Side-chain swaps in a minibinder against a CENP-V/GFA domain-containing protein

The site on this target, a CENP-V/GFA domain-containing protein from Hypocreales, mixes aromatic and aliphatic side chains with charged and polar ones. A binder must cover the nonpolar surface without leaving nearby polar groups cut off from both water and partners. All structures and outcomes described here were computed, and none was checked by experiment.

Target sequence: MTTTSSEKLCTYRGNCHCGRYVYEAELPEIKSLYDCNCSICTKKGYLGVFVGAADGAFRVIKGSDEDLSSYTFGPKNWLHKFCSTCGTPVLGEFPDGPPDKKRVLNVHSIQDFNTWDLERIPYKPPLSLHLSLSSVNHELMKTTSRFDGASLGDPYVPHKYKGPLPPEVEGKKIYTGTCHCGKLGLAVSTKPLDETYEGNVIECNCSICERNAYIWLYPEKGSVILSGNEADITRYKFGRCLTSKTFCKTCGTFMTNENEPELDQLPDTEENRTIKMWLANSHPINLRALDGVDFSRLKKPARIQTAKSVPPLYENP

Starting 67-residue binder: NSDDFFFDFNNPEDRERARRIAERMLKRMEDGGADTEEARKLVERLAKSPDPKEAREILMTILHMMI

Predicted starting complex, target first:
């Protein structure tokens, strides 16, 4: 049944966290999301909604494509775009896709939109949408967002961690991972990441965490190694600039939270001493960057409905 | 001040100190216009929880909001 002519369109506005890239899109009310289990979507927490091909359905309000880094891999028919300054995944483009599936928005980048309340639909397009008029074109339309999974012969092979390892500690396990393109590595020594794990695992819907879909883990300081060339790391900070979020310059995968000198400049209050002590003893990381972790075995992350934290509050551009 | 940034969540005095610190963080968020409804519920449980691990997790959750 087709009722497209009568469906009311909503205007959605989205932005990368630093505000260099702002867009608007005309879509039917978003009531469900595509949740893809492919390699890049797993590493970046991407939740998708397709934008139609109609003129004016997608408009860049501020910035340009040059403000975004474009990452591709495997057969290179899917362009994953993220802000080069702040790392926010914004959208993906599939030039060879069906007309109504050539652009997907990262819903996390949409302003004032809580993804936790929406139904998640595993990406499973109808068979008729998979079929093209040419069998050759159909075979070439394998994408990271549609069919990318271990069981489907995904061309992505996870990169091996090649950096140093933290010290072995009785009762702890060493976990490793890389950013999607393999230029950065992460190694962590922590209690087993399974049903027995009792440490904090946190998802937050503040301005930066929501847009990047971080899943936070808090290993002890000294138990985390971020490896790779400094030139491949982008460090983004904002607000009070107490910490920076690190991500791979090439693929945009978020890796760690790092302390910044502004921490030492905080006024001497109990609150600030507590923050400094916590960050002197913890090294927060993005759990999505680790390989070999079965998220279904962990207790569900604590979800924090944050108030956009301490002033200055984030203002959507 | 070179001490008192370390909490023993089995010690009632440390629990109450942690609760007061979290309450001040909460109030700072509120003074800036933040909606702290969920955080307020957590802070109320910090001192009252029978489980020291839960109390520690609550404080860490509030600390996460501050950065």
């Amino acid at each position: 049944m087709t009722t497209t002519s009568s469906e009311k369109l909503c205007t959605y506005r989205g932005n990368c966290h630093c505000g260099r890239y702002v867009y608007e899109a005309e879509l039917p009310e978003i009531k469900s999301l595509y949740d893809c289990n492919c390699s890049i979507c797993t590493k970046k927490g991407y939740l998708g909604v397709f934008v139609g091909a109609a003129d004016g359905a997608f408009r860049v309000i501020k910035g340009s494509d040059e403000d975004l880094s474009s990452y591709t891999f495997g057969p290179k028919n899917w362009l994953h775009k993220f802000c080069s300054t702040c790392g926010t995944p914004v959208l993906g483009e599939f030039p060879d896709g069906p007309p109504d599936k050539k652009r997907v928005l990262n819903v996390h980048s949409i302003q004032d939109f809580n993804t936790w309340d929406l139904e998640r639909i595993p990406y499973k397009p109808p068979l008729s949408l998979h079929l093209s008029l040419s069998s050759v074109n159909h075979e070439l339309m394998k994408t990271t967002s549609r069919f990318d999974g271990a069981s489907l012969g995904d061309p992505y092979v996870p990169h091996k961690y090649k950096g140093p390892l933290p010290p072995e500690v009785e009762g702890k396990k060493i976990y490793t991972g890389t950013c999607h393109c393999g230029k950065l590595g992460l190694a962590v020594s922590t209690k087993p990441l399974d049903e027995t794990y009792e440490g904090n695992v946190i998802e937050c819907n503040c301005s930066i965490c929501e847009r990047n879909a971080y899943i936070w883990l808090y290993p002890e300081k000294g138990s985390v190694i971020l490896s790779g060339n400094e030139a491949d790391i982008t460090r983004y900070k904002f607000g009070r600039c107490l910490t920076s979020k690190t991500f791979c310059k090439t693929c945009g995968t978020f890796m760690t939270n790092e302390n910044e000198p502004e921490l030492d400049q905080l006024p001497d209050t109990e609150e600030n001493r507590t923050i400094k002590m916590w960050l002197a003893n913890s090294h927060p990381i993005n759990l999505r960057a680790l390989d070999g972790v079965d998220f279904s075995r962990l207790k569900k992350p604590a979800r924090i409905q944050t108030a956009k934290s301490v002033p200055p509050l984030y203002e959507n551009p | 001040n070179s001490d008192d940034f370390f909490f023993d969540f089995n010690n009632p005095e440390d629990r109450e100190r942690a609760r007061r610190i979290a309450e001040r963080m909460l109030k700072r968020m509120e003074d800036g216009g933040a909606d702290t409804e969920e955080a307020r519920k957590l802070v109320e449980r910090l001192a009252k929880s029978p489980d020291p691990k839960e109390a520690r997790e609550i404080l860490m959750t509030i600390l996460h909001m501050m950065i």

Each variant was compared with the parent sequence, meaning the best design at that point. All swaps were in the binder, and residues numbered above 67 belong to the target.

Variant 1. For binding to the target, T61Q was predicted to be neutral. In helix 3, glutamine rested against target I304 as threonine had, suggesting that either could supply this contact. Small gains and losses elsewhere brought no net benefit, and the swap was not kept.

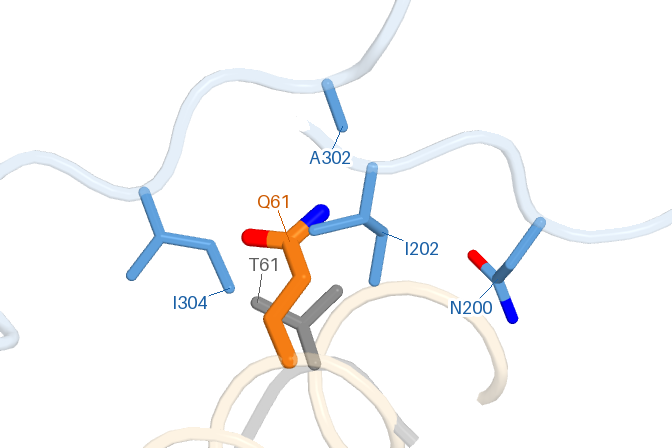
T61Q beside target N200, I202 and I304, with the old side chain gray, the new one orange and target residues blue. Here and below, any dashes link polar atoms that lie close in one sampled model; the text counts only contacts that most of the models share.

Variant 2. With R56Y+M66D introduced, the computed verdict for binding was impairment. Position 56 in helix 3 stayed marginal to the interface. D66 kept the backbone hydrogen bond to target R240 and added a salt bridge to it, but lost V310, and the binder shifted. The charge pair may not have repaid the lost nonpolar contact, although neither swap was tested alone.

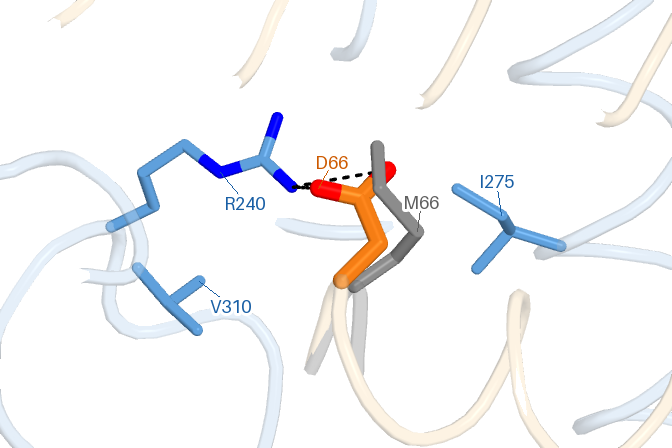
M66D with target R240, I275 and V310.

Variant 3. When R24I was applied, contact with the target was expected to weaken. R24 in helix 1 had formed salt bridges with target E270 and E271, whereas isoleucine only leaned on E271. This acidic patch apparently favored a positive charge at position 24, even though binder R20 now paired with E270.

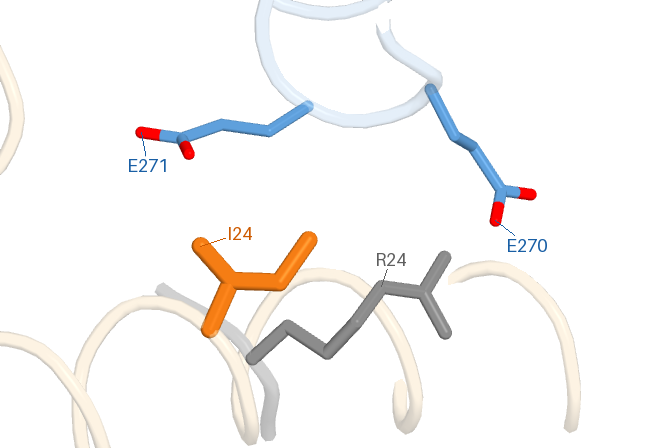
R24I with target E270 and E271.

Variant 4. L63Y probably impaired binding, and by a large predicted margin. L63 in helix 3 had nestled among target T274, I275 and W278, and with tyrosine the binder could not be placed reliably. The larger, hydroxyl-bearing ring presumably did not fit this space.

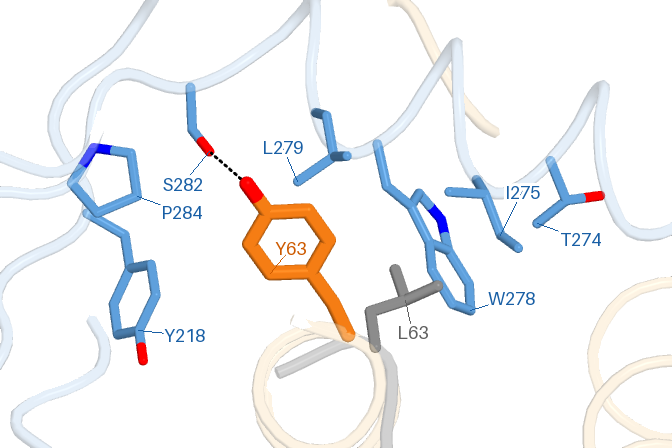
L63Y among target T274, I275, W278 and L279.

Variant 5. For modelled binding, M25H was strongly detrimental. The helix 1 methionine had lain against target E271, T274 and I275, while histidine only grazed E271 and V310. Binder M60, L63 and M66 also lost contacts, suggesting that a flexible nonpolar chain here helped seat helix 3.

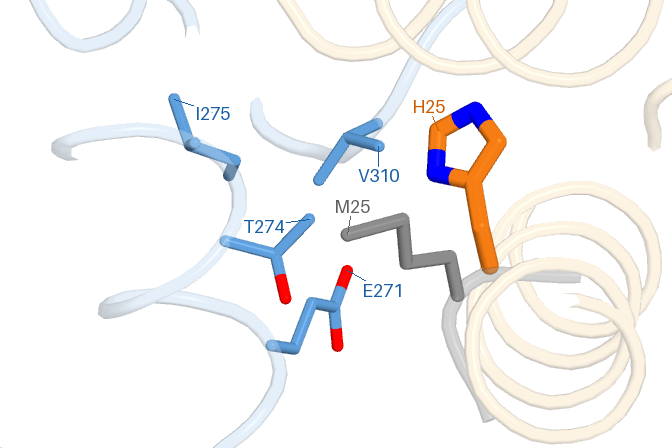
M25H with target E271, T274, I275 and V310.

Variant 6. With E38Q+I67A, the predicted verdict was impairment. Q38 in helix 2 made fuller contact with target Q305, but alanine at the binder's C terminus scarcely reached W278 and L279, which isoleucine had covered. Lost hydrophobic contact was a plausible cause, though the swaps were not separated.

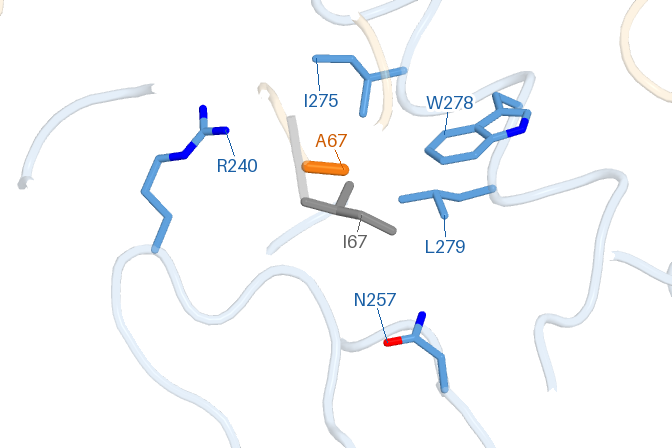
I67A with target R240, I275, W278 and L279.

Variant 7. When K53R+M66I was applied, binding was expected to weaken sharply. In helix 3, R53 preserved the salt bridge to target E198 but came near the like-charged K299. I66 retained I275 while losing V310 and the backbone hydrogen bond to R240. Charge repulsion, a poorly fitting β-branched side chain, or both could have been responsible.

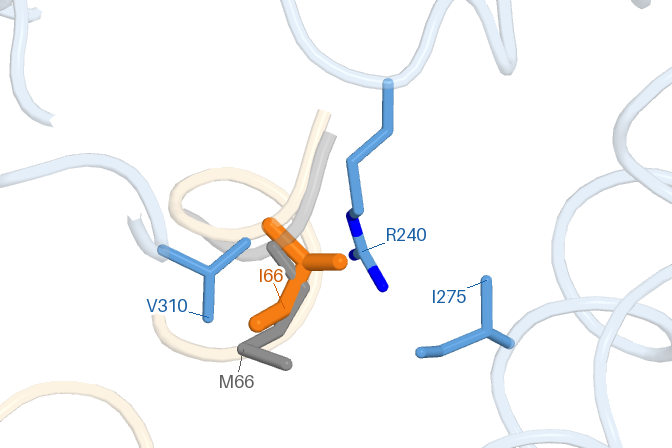
M66I with target R240, I275 and V310.

Variant 8. R17N+I67A was predicted to impair binding severely. R17 in helix 1 had only brushed target E270, while I67 had covered W278 and L279. The variant gave no dependable complex, so contacts could not explain why it fared worse than the earlier pair containing I67A.

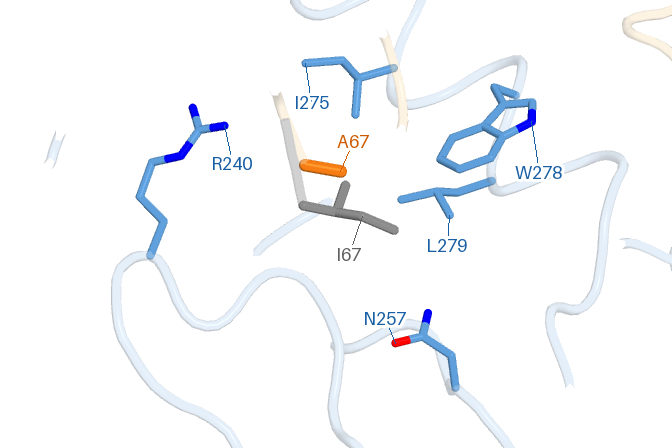
I67A near target N257, W278 and L279.

Variant 9. For computed binding, D3G+M29I was detrimental. Loop position 3 had no stable target contact before or after, and I29 in helix 1 kept methionine's contact with target V310 and added P311. The contacts did not account for the decline.

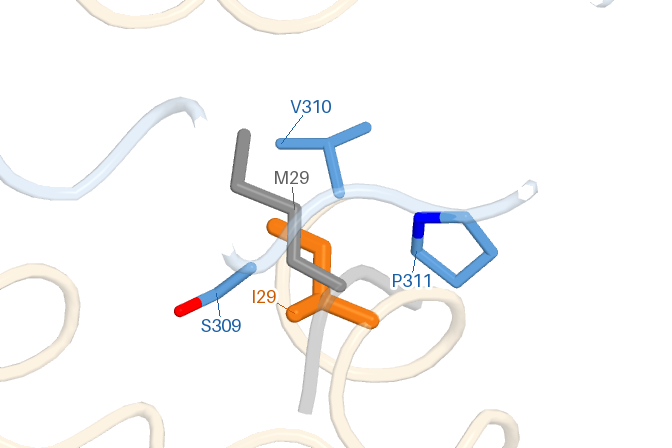
M29I with target S309, V310 and P311.

Variant 10. With I21K+H64Y introduced, the modelled verdict was severe impairment, and no reliable binding mode emerged. I21 in helix 1 had touched target E270, E271 and T274. H64 in helix 3 had sat against C204 and W216 and hydrogen-bonded to Y218. Tyrosine may have been too large there, but the lysine could also have contributed.

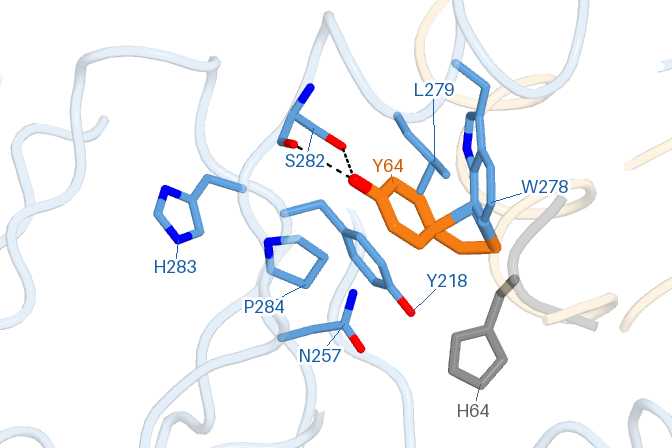
H64Y with target Y218, N257, W278 and L279.

Variant 11. When M60E was applied, contact with the target was predicted to strengthen. Methionine in helix 3 had simply rested on target N200 and Y218. Glutamate kept Y218, lay against W278 and hydrogen-bonded to both N200 and W278, probably because a carboxylate suits their amide and indole NH donors. Although binder I21 and M25 lost touch with T274, this variant became the parent sequence.

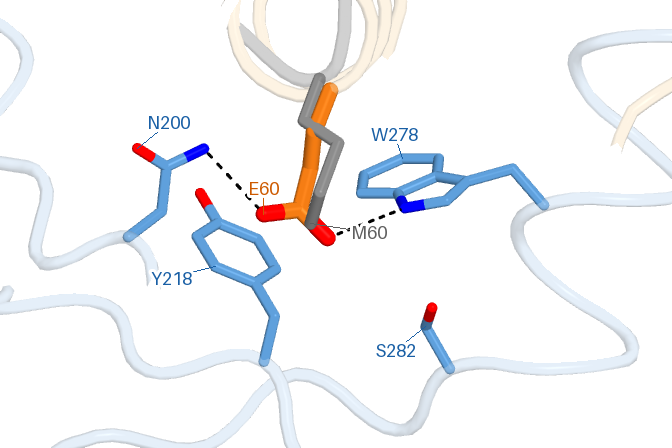
M60E with target N200, Y218, W278 and S282.

Variant 12. E38Q+M66L probably made no difference to predicted binding. Position 38 exchanged a hydrogen bond to the backbone of target Q305 for contact with T306. L66 kept I275 but lost the backbone hydrogen bond to R240, while the backbone of binder I67 gained one to K245. The R240 bond thus seemed dispensable in this setting. Neither swap was kept.

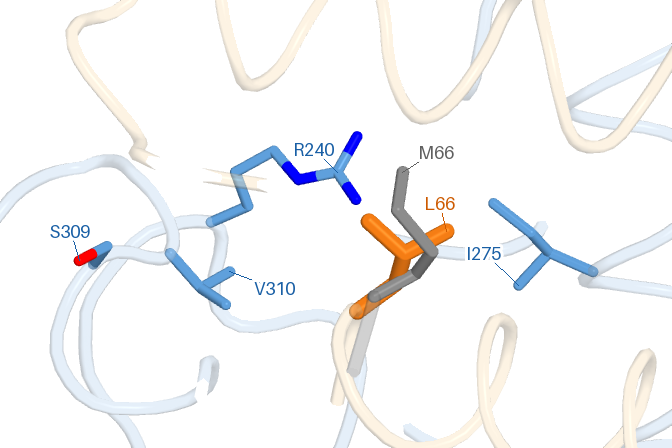
M66L with target R240, I275, S309 and V310.

Variant 13. For binding to the target, I21L+L63I was computed to be detrimental. L21 added target T274 to the contacts with E270 and E271, and I63 met the same residues as leucine had. The contacts offered no explanation, leaving side-chain shape at either position as a possibility.

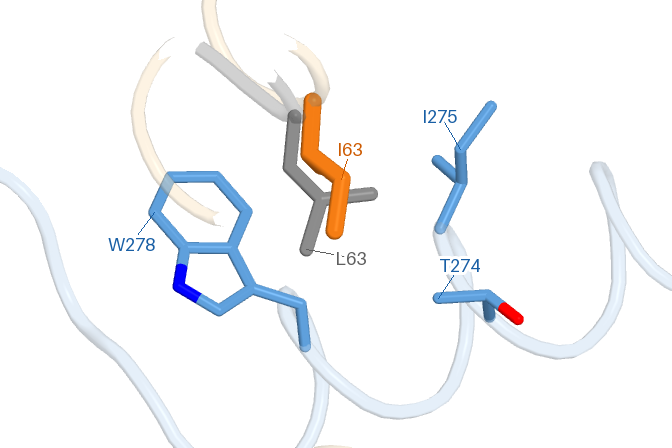
L63I with target T274, I275 and W278.

Variant 14. With E60D introduced, the predicted verdict was impairment. Aspartate hardly reached target N200 and W278, losing the hydrogen bonds to them and the contact with Y218. Since the charge was unchanged, the advantage of glutamate appeared to depend on its extra methylene.

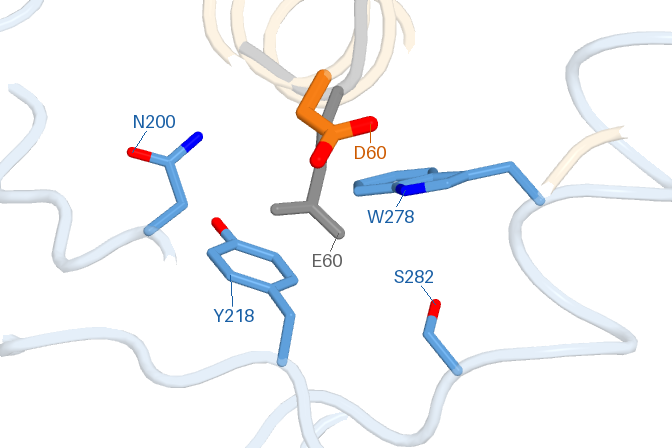
E60D with target N200, Y218, W278 and S282.

Variant 15. When E38N+L63R was applied, binding was expected to weaken greatly, and the binder found no trustworthy placement. E38 had hydrogen-bonded to the backbone of target Q305, and L63 had adjoined T274, I275 and W278. Burying a long, charged arginine there was probably costly, although E38N may have shared the blame.

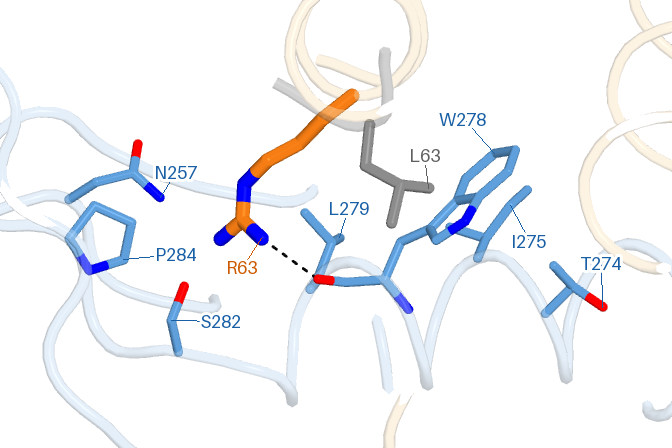
L63R among target T274, I275, W278 and L279.

Variant 16. D4R+I21V was predicted to improve binding. D4 in the N-terminal loop had made no lasting contact. R4 lay along target E220, W278 and N281, hydrogen-bonded to S282 and the Y218 backbone, and formed a backbone-to-backbone bond with W278. V21 kept E270 and E271 and regained T274, and binder F6 reached R273. The loop contacts suggested a large role for arginine, but no variant isolated it. Both swaps joined M60E in the parent sequence.

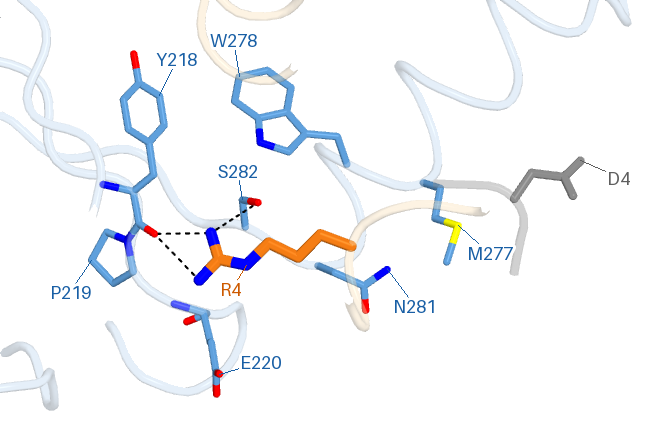
D4R, with the old binder laid onto the new pose, beside target Y218, E220, W278, N281 and S282.

Variant 17. For modelled binding, F6G+E57Q was neutral. Glycine gave up the loop's contact with target R273 and most of that with M277. In helix 3, Q57 held on to N200 and traded a salt bridge with K299 for a hydrogen bond to the E198 backbone. Gains elsewhere, including a bond from the binder R4 backbone to N281, may have offset the losses. The parent sequence was retained.

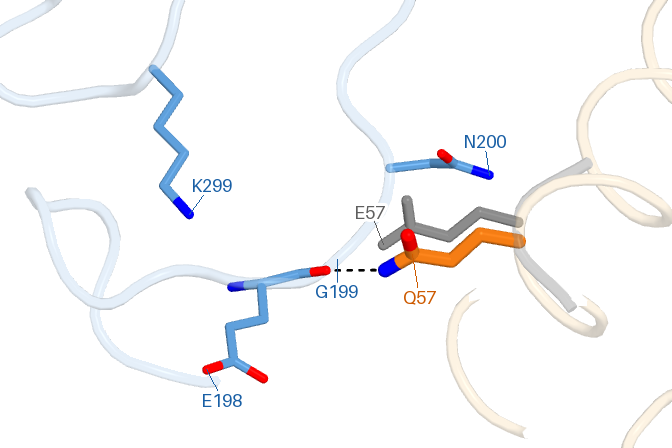
E57Q with target E198, G199, N200 and K299.

The best design was variant 16, which carried D4R+I21V+M60E. Its interface was modelled with confidence, and its predicted binding was far better than that of the starting design.

Final binder sequence: NSDRFFFDFNNPEDRERARRVAERMLKRMEDGGADTEEARKLVERLAKSPDPKEAREILETILHMMI

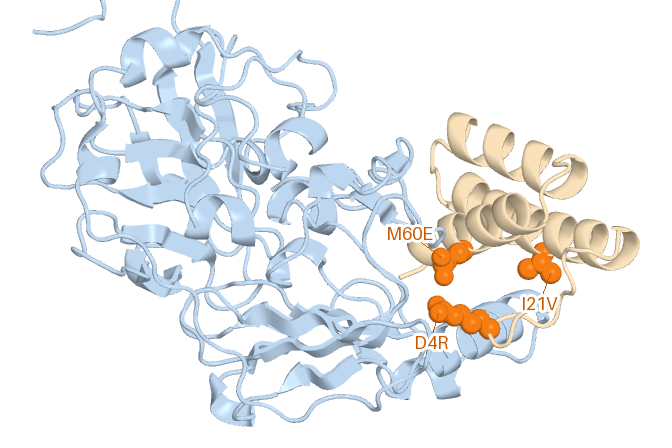
The final complex, with the target pale blue, the binder pale orange and the side chains changed by D4R+I21V+M60E as orange spheres.

Overall, the predictions favored a nonpolar core bordered by polar side chains long enough to reach their partners. Binder M25, L63 and I67 covered the target helix bearing I275, W278 and L279, with H64 beside W216 and Y218. Position 66 accepted methionine or, in one paired variant, leucine. Around this core, the preferred residues were glutamate at 60 for target N200 and W278, arginine at 24 for E270 and E271, and arginine at 4, near W278 and S282, together with valine at 21. Positions 6, 57 and 61 tolerated the swaps tried.

The predictions argued against tyrosine at 63, histidine at 25, a shorter acid at 60 and an uncharged isoleucine at 24. On the weaker evidence of paired swaps, they also disfavored arginine or isoleucine at 63, tyrosine at 64, aspartate or isoleucine at 66, and alanine at 67.